# Reshaping a minibinder for an archaeal DUF1922 protein

The target, a DUF1922 domain-containing protein from a Candidatus Bathyarchaeota archaeon: MENNLYSIIQCYSCGHLLLSKSGQKTKRCSYCNIRLKINKVKILAQVKSASDASRTIIALKQKRRIE

The starting 94-residue binder: SNLIEDVIEFAYEVAANFFDSEEAEKLFKLLDKVVEAYKKSGGKPEKEVIKALIDVVETIIELAEKKLKEDPALEPVIKELKEKKKELEDLLNS

A model of the two together, with the target as the first chain:
Amino acid sequence: MENNLYSIIQCYSCGHLLLSKSGQKTKRCSYCNIRLKINKVKILAQVKSASDASRTIIALKQKRRIE
Amino acid sequence: SNLIEDVIEFAYEVAANFFDSEEAEKLFKLLDKVVEAYKKSGGKPEKEVIKALIDVVETIIELAEKKLKEDPALEPVIKELKEKKKELEDLLNS
Repeated sequence: MENNLYSIIQCYSCGHLLLSKSGQKTKRCSYCNIRLKINKVKILAQVKSASDASRTIIALKQKRRIE
Repeated sequence: SNLIEDVIEFAYEVAANFFDSEEAEKLFKLLDKVVEAYKKSGGKPEKEVIKALIDVVETIIELAEKKLKEDPALEPVIKELKEKKKELEDLLNS
């Protein structure tokens, strides 16, 4: 049963896109190692699986490169 | 959450961020198969699931090491992947 909700968030320090699981209050950015407060991050999308979230990150990165 | 889920999620995140779309999709397909097997086991740490996840993590490490000179940000990522691989190996042998 795919009941997990994932948010695609943007690190407010380095701008990289990360996965955040439902219920997380903080998350360490694996790129710049700061600890993000989830209530302060920009949420770019929400999806039901890590598989969909990761593919959505790819699509968002491609859009940003064009723009 | 648990080790297997944490490693799967980290592996998807690494694949999405550090590889081009063609390579990333190949890794996503490998991870999708691990997730399918994990769900089929009822979310339990079956040895076959752990072995499959270790194999995918090893593949990611090998590919990331080839890119390391071009992308030094991969160094701490590779270190974390190796640490997670060790934790999975310990779980497999427990």

The binder's first helix lies across the target's strands around Leu19 and Lys27, the loop bearing Tyr31, and the helix carrying Ser54, Arg55 and Ile58. Its second helix also meets that target helix, while its fourth reaches target Arg28.

All structures and binding effects here are computed predictions, not experimental findings. Each round makes replacements in the baseline, the best design so far.

## Glu13Tyr + Val77Ala

Does Glu13Tyr + Val77Ala leave the target bound more firmly? No, far less firmly, the model predicts, and it finds no reliable pose. Binder Glu13 had formed a salt bridge with target Lys27 and hydrogen bonds with Ser30 and the Leu19 backbone, whereas binder Val77 only grazed the target. Bulky, uncharged tyrosine probably cannot sustain that network.

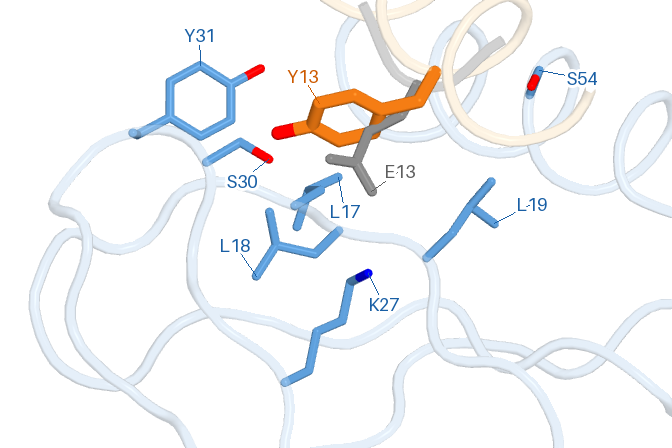
Glu13Tyr near target Leu19, Lys27 and Ser30, with the old side chain gray, the new one orange and target residues blue. Dashes in these pictures mark polar contacts in a single prediction; the discussion ignores those that don't recur across predictions.

## Phe28Tyr + Lys47Pro + Val77Ala

Does the Phe28Tyr + Lys47Pro + Val77Ala variant hold on more tightly? Seemingly yes, as modelled, and it becomes the baseline. Binder Tyr28 keeps phenylalanine's packing against target Ser54, Arg55 and Ile58, while its hydroxyl adds hydrogen bonding to Ser54. Neither Pro47 nor Ala77 makes steady target contact, so the hydroxyl is a plausible, though unisolated, cause.

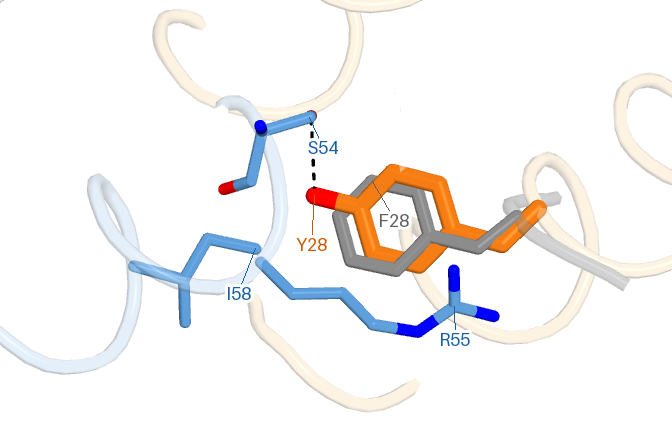
Phe28Tyr beside target Ser54, Arg55 and Ile58.

## Glu9Tyr + Glu25Arg

Is Glu9Tyr + Glu25Arg a favourable change for binding? No, it is predicted to be strongly unfavourable, leaving the pose uncertain. Binder Glu9 had paired with target Lys21, and binder Glu25 with target Arg55. Both negative charges disappear, and the new arginine may repel Arg55.

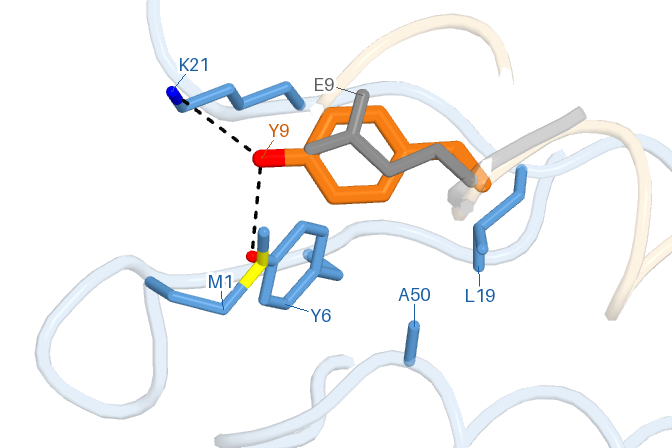
Glu9Tyr near target Tyr6, Leu19 and Lys21.

## Glu13Asp + Asp32Asn

How does Glu13Asp + Asp32Asn alter recognition of the target? Predicted recognition worsens sharply, with no dependable pose. Aspartate keeps binder Glu13's charge but may be too short to reach target Lys27 and Leu19. Asparagine removes the charge that paired binder Asp32 with target Arg55. Either could be responsible.

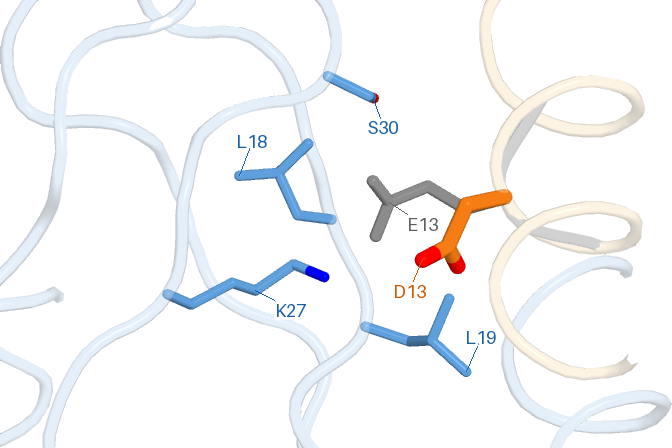
Glu13Asp, laid onto the earlier design's pose, near target Leu19, Lys27 and Ser30.

## Glu9Asp + Tyr12Lys + Ala24Leu

Can Glu9Asp + Tyr12Lys + Ala24Leu out-bind the baseline? No, it falls far short in the prediction, which cannot place it reliably. Binder Tyr12 had rested on target Ala50, Ser51 and Ser54, small residues that plausibly suit a flat ring better than lysine. The shorter acid at position 9 and added bulk at 24 may also contribute.

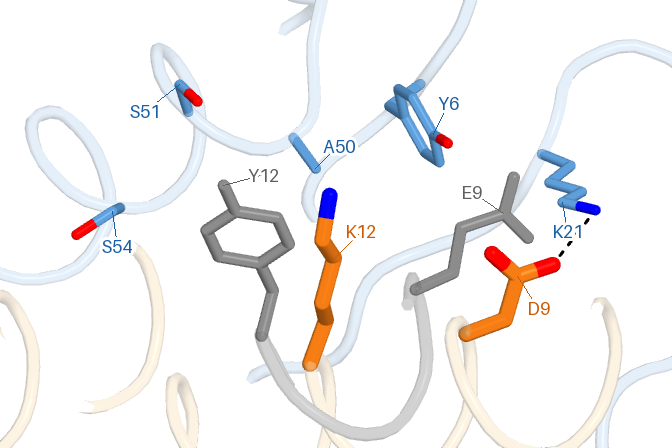
Glu9Asp + Tyr12Lys near target Tyr6, Lys21, Ala50 and Ser54.

## Phe10Leu + Tyr12Leu + Lys39Pro

Is the target held more firmly after Phe10Leu + Tyr12Leu + Lys39Pro? No, much less firmly by prediction, and no convincing pose emerges. The binder gives up the rings that lay against target Ser30 and the Ala50 patch. Proline may also distort its second helix.

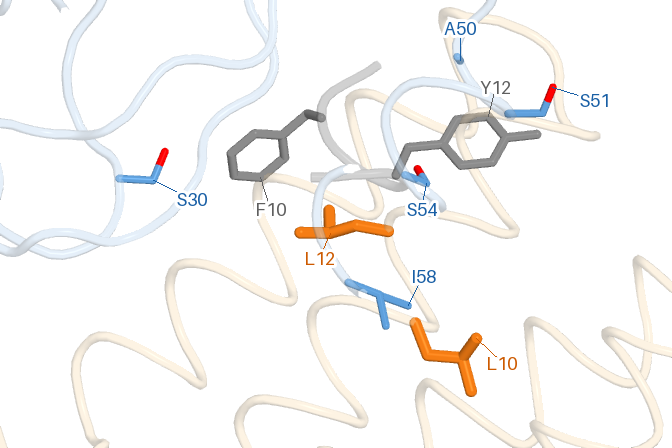
Phe10Leu + Tyr12Leu near target Ser30, Ala50, Ser51 and Ser54.

## Tyr28Phe + Ala77Val

Does Tyr28Phe + Ala77Val tighten the grip? Seemingly not; the modelled grip loosens. Binder Phe28 packs as tyrosine did but cannot hydrogen-bond to target Ser54, and binder Val77 merely brushes target Ser30. Pro47 remains in the binder, so it alone seems insufficient for the earlier gain.

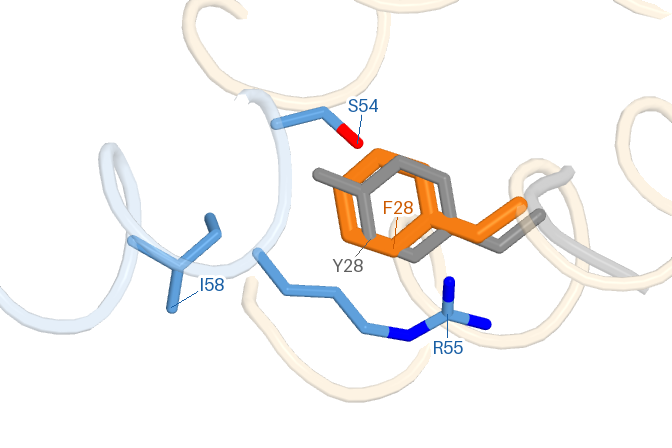
Tyr28Phe beside target Ser54, Arg55 and Ile58.

## Ser21Lys + Ala73Phe

Would Ser21Lys + Ala73Phe favour binding? Yes, the prediction is favourable, and both replacements join the baseline. Binder Ala73 touched only target Tyr31, whereas phenylalanine also reaches Cys14 and His16. The binder's new Lys21 rests against target Ile58, which serine scarcely met. Both plausibly help by covering more surface.

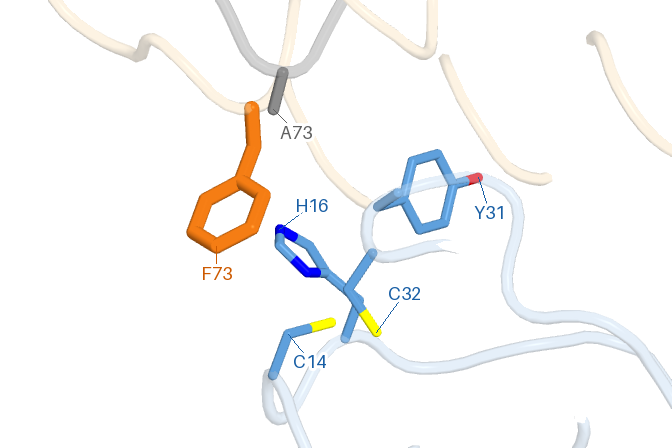
Ala73Phe near target Cys14, His16 and Tyr31.

## Asp32Trp + Phe73Ser

What does Asp32Trp + Phe73Ser do to recognition? It worsens in the model. Binder Asp32 had a hydrogen bond to target Ser51 and a salt bridge to Arg55, but tryptophan finds no steady partner. Binder Ser73 only skims target His16, so polar bonds and ring packing are lost together.

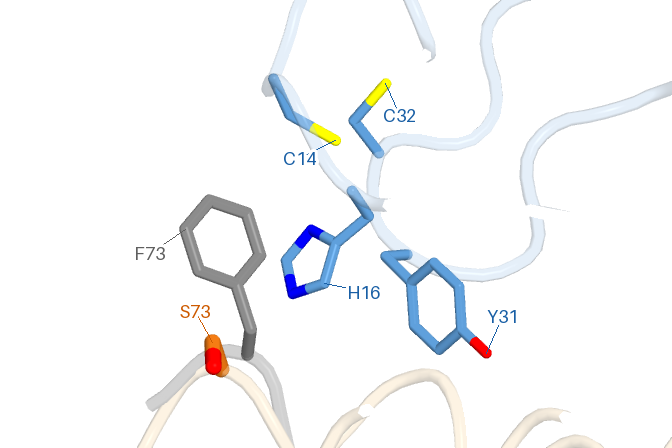
Phe73Ser near target Cys14, His16 and Tyr31.

## Ala15Val + Asp20Glu

Can Ala15Val + Asp20Glu bind better than the baseline? Yes, it is predicted to, and both are carried forward. In a binder loop, Glu20 forms a salt bridge with target Arg65 that aspartate lacked, probably thanks to its longer reach. Binder position 15 has no steady target contact before or after, so any contribution would be indirect.

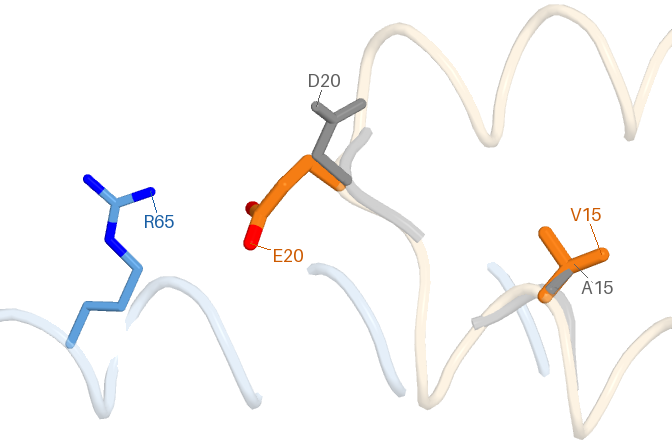
Ala15Val + Asp20Glu, with target Arg65.

## Phe19Leu + Tyr38Phe

Does Phe19Leu + Tyr38Phe make for firmer binding? No, predicted binding is about as firm, so the baseline stays. Binder residue 19 only brushes target Ile58 in either form, while binder Phe38 settles more closely against target Met1. These marginal positions seem to tolerate similar side chains.

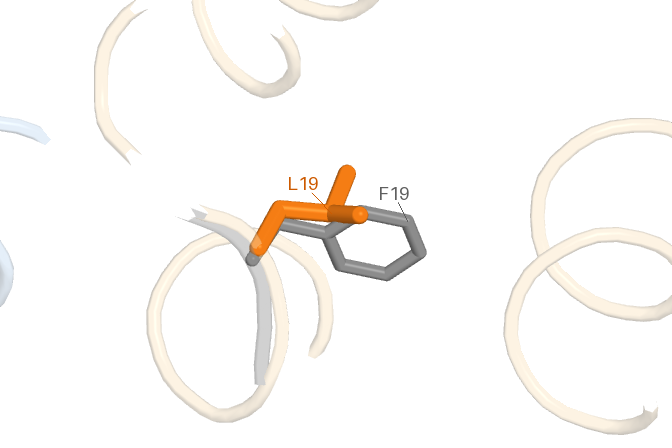
Phe19Leu, with no target residue close enough to draw.

## Lys39Arg + Pro76Leu + Glu80Leu

Does the Lys39Arg + Pro76Leu + Glu80Leu variant cling more tightly? Seemingly not; its computed grip loosens greatly. Binder Leu76 still packs against target Tyr31, and position 39 sheds only a faint contact. The likeliest cost is at binder position 80, where leucine forfeits glutamate's salt bridge to target Arg28 and hydrogen bond to Ser30.

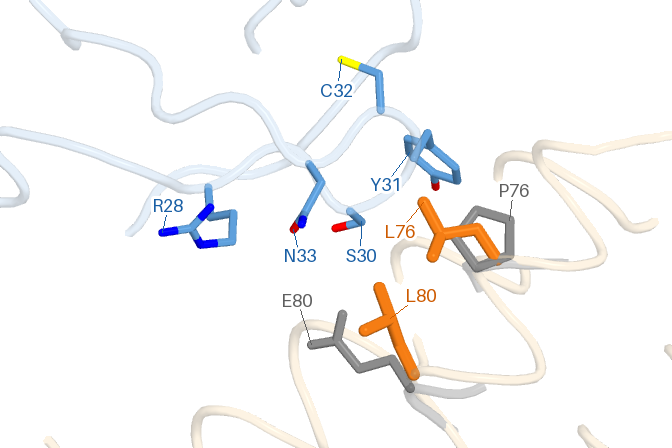
Pro76Leu + Glu80Leu near target Arg28, Ser30 and Tyr31.

## Glu5Pro + Glu13Val + Ala24Leu

Is Glu5Pro + Glu13Val + Ala24Leu good for binding? No, the model finds it highly unfavourable. Binder Val13 packs against target Leu19 and Ile57 but loses glutamate's polar links to Lys27, Tyr31 and the Leu19 backbone. New packing between binder Leu24 and target Ile58 apparently cannot compensate, and Pro5 may disturb the binder's first helix.

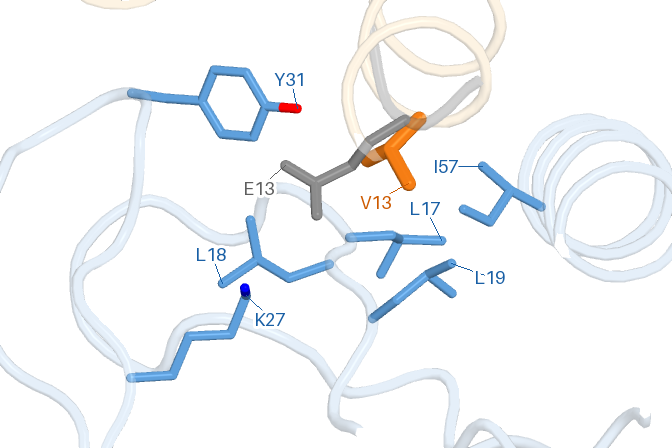
Glu13Val near target Leu19, Lys27, Tyr31 and Ile57.

## Val14Ile + Glu25Gln + Tyr28Asp

How does recognition respond to Val14Ile + Glu25Gln + Tyr28Asp? It is predicted to worsen greatly. Binder Asp28 still hydrogen-bonds to target Ser54 but loses the ring's packing, and neutral Gln25 gives up the salt bridge to target Arg55. Binder position 14 stays peripheral. A hydrogen bond alone seems a poor substitute for tyrosine.

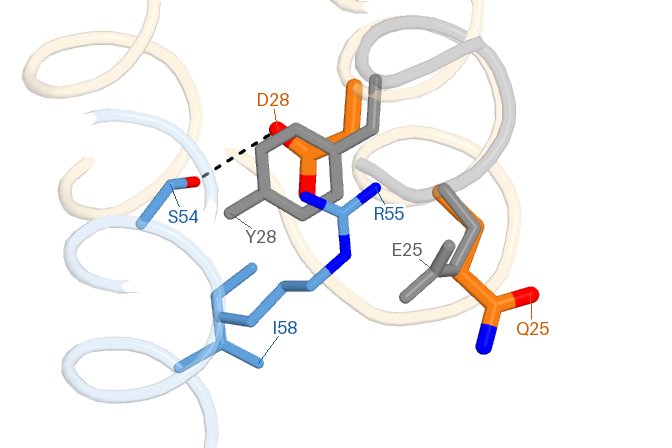
Glu25Gln + Tyr28Asp beside target Ser54, Arg55 and Ile58.

## Glu13Lys + Lys21Asn + Glu25Asp

Could Glu13Lys + Lys21Asn + Glu25Asp out-bind the baseline? No, it falls far short in the model, with no trustworthy pose. Binder Lys13 would put positive charge beside target Lys27, where an acid had paired with it. The shorter binder residues at 21 and 25 may also miss target Ile58 and Arg55.

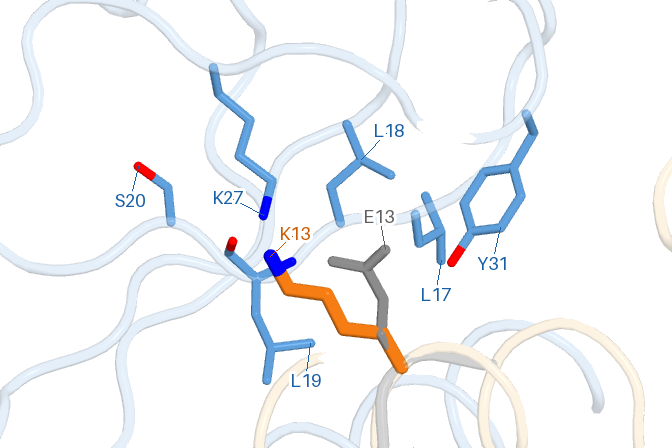
Glu13Lys, laid onto the earlier design's pose, near target Leu19, Lys27 and Tyr31.

## Tyr28Phe + Phe73Ala + Pro76Gly

Does Tyr28Phe + Phe73Ala + Pro76Gly secure the target more firmly? No, far less firmly, as computed. Binder residue 28 again loses its hydrogen bonding to target Ser54. Binder Ala73 and Gly76, presumably too small, withdraw from the target patch around Tyr31.

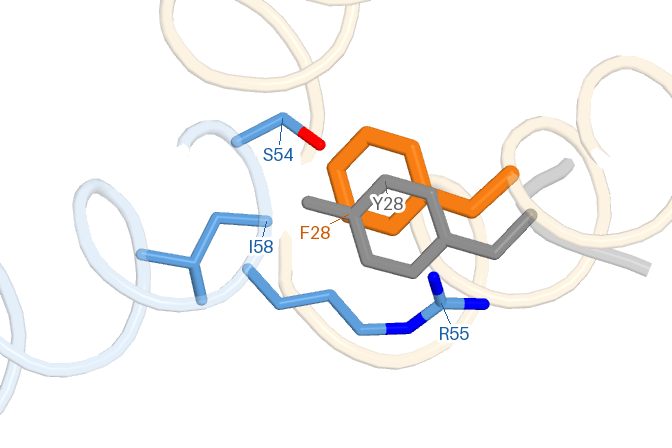
Tyr28Phe next to target Ser54, Arg55 and Ile58.

## Glu9Ile + Phe73Val

Does Glu9Ile + Phe73Val give a tighter hold? Seemingly not; the predicted grip stays similar, and the baseline stands. Binder Ile9 trades glutamate's polar bonds for packing against target Tyr6, Leu19 and Lys21, while binder Glu5 picks up a salt bridge to that lysine. Binder Val73 only grazes target His16 and Tyr31. Gains may offset losses, but neither original residue appears indispensable.

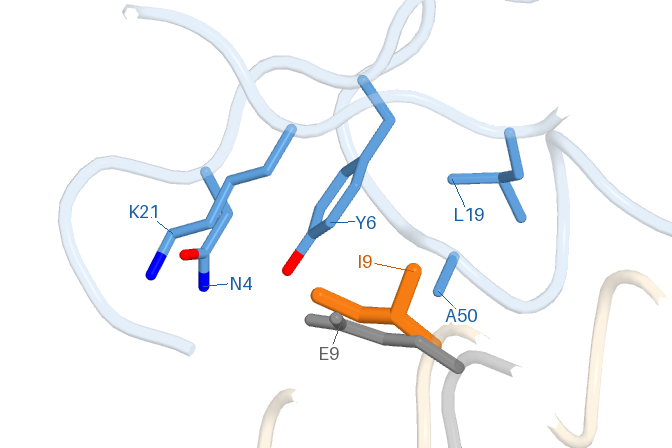
Glu9Ile near target Tyr6, Leu19 and Lys21.

## Tyr12Asn + Phe18Gln + Tyr28Phe

Is Tyr12Asn + Phe18Gln + Tyr28Phe favourable for binding? No, it is predicted to be very unfavourable, and the pose becomes uncertain. Polar amides replace the binder rings that covered the target's Ala50 patch and its His16 and Tyr31. The hydroxyl at binder position 28 goes too, so the losses cannot be separated.

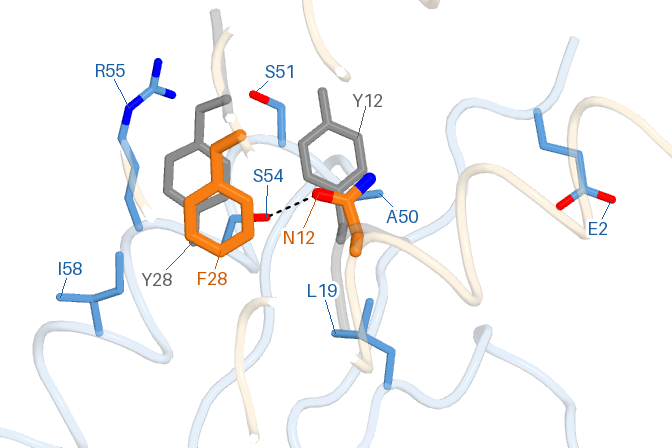
Tyr12Asn + Tyr28Phe near target Ala50, Ser54, Arg55 and Ile58.

## What this target wants from a binder

The best design carries Ala15Val + Asp20Glu + Ser21Lys + Phe28Tyr + Lys47Pro + Ala73Phe + Val77Ala. It has a confidently modelled interface and is predicted to bind far better than the start.

Its sequence: SNLIEDVIEFAYEVVANFFEKEEAEKLYKLLDKVVEAYKKSGGKPEPEVIKALIDVVETIIELAEKKLKEDPFLEPAIKELKEKKKELEDLLNS

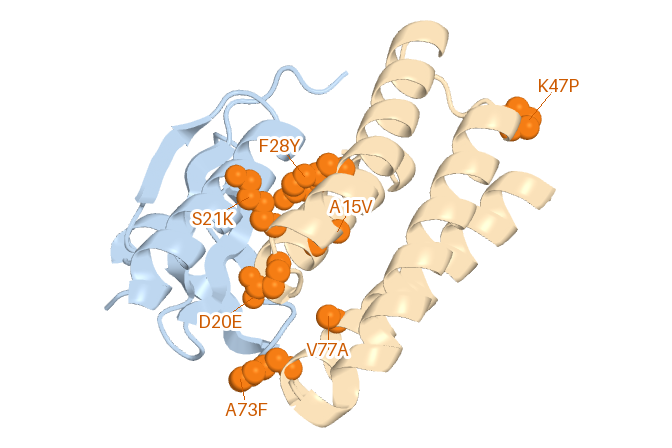
The final complex, with the target pale blue, the binder pale orange and side chains that differ from the start as orange spheres.

The predictions favour acids facing the target's basic residues: binder Glu13 at target Lys27, Glu20 at Arg65, Glu25 and Asp32 at Arg55, and Glu80 at Arg28. Every variant that replaces Glu13, even with aspartate, fares far worse, though each carries other replacements too.

They also favour tyrosines at binder positions 12 and 28 against the target helix, the latter supplying both packing and hydrogen bonding to Ser54. Around target His16 and Tyr31, they favour nonpolar cover from binder Phe18, Pro76 and residue 73. There seems to be some latitude at binder positions 9, 19 and 38, and for valine at 73.

The changes to avoid, on these predictions, are shortening, neutralising or reversing the key acids, removing the rings at binder positions 12 and 28, and shrinking the side chains that cover target Tyr31 to alanine, serine or glycine.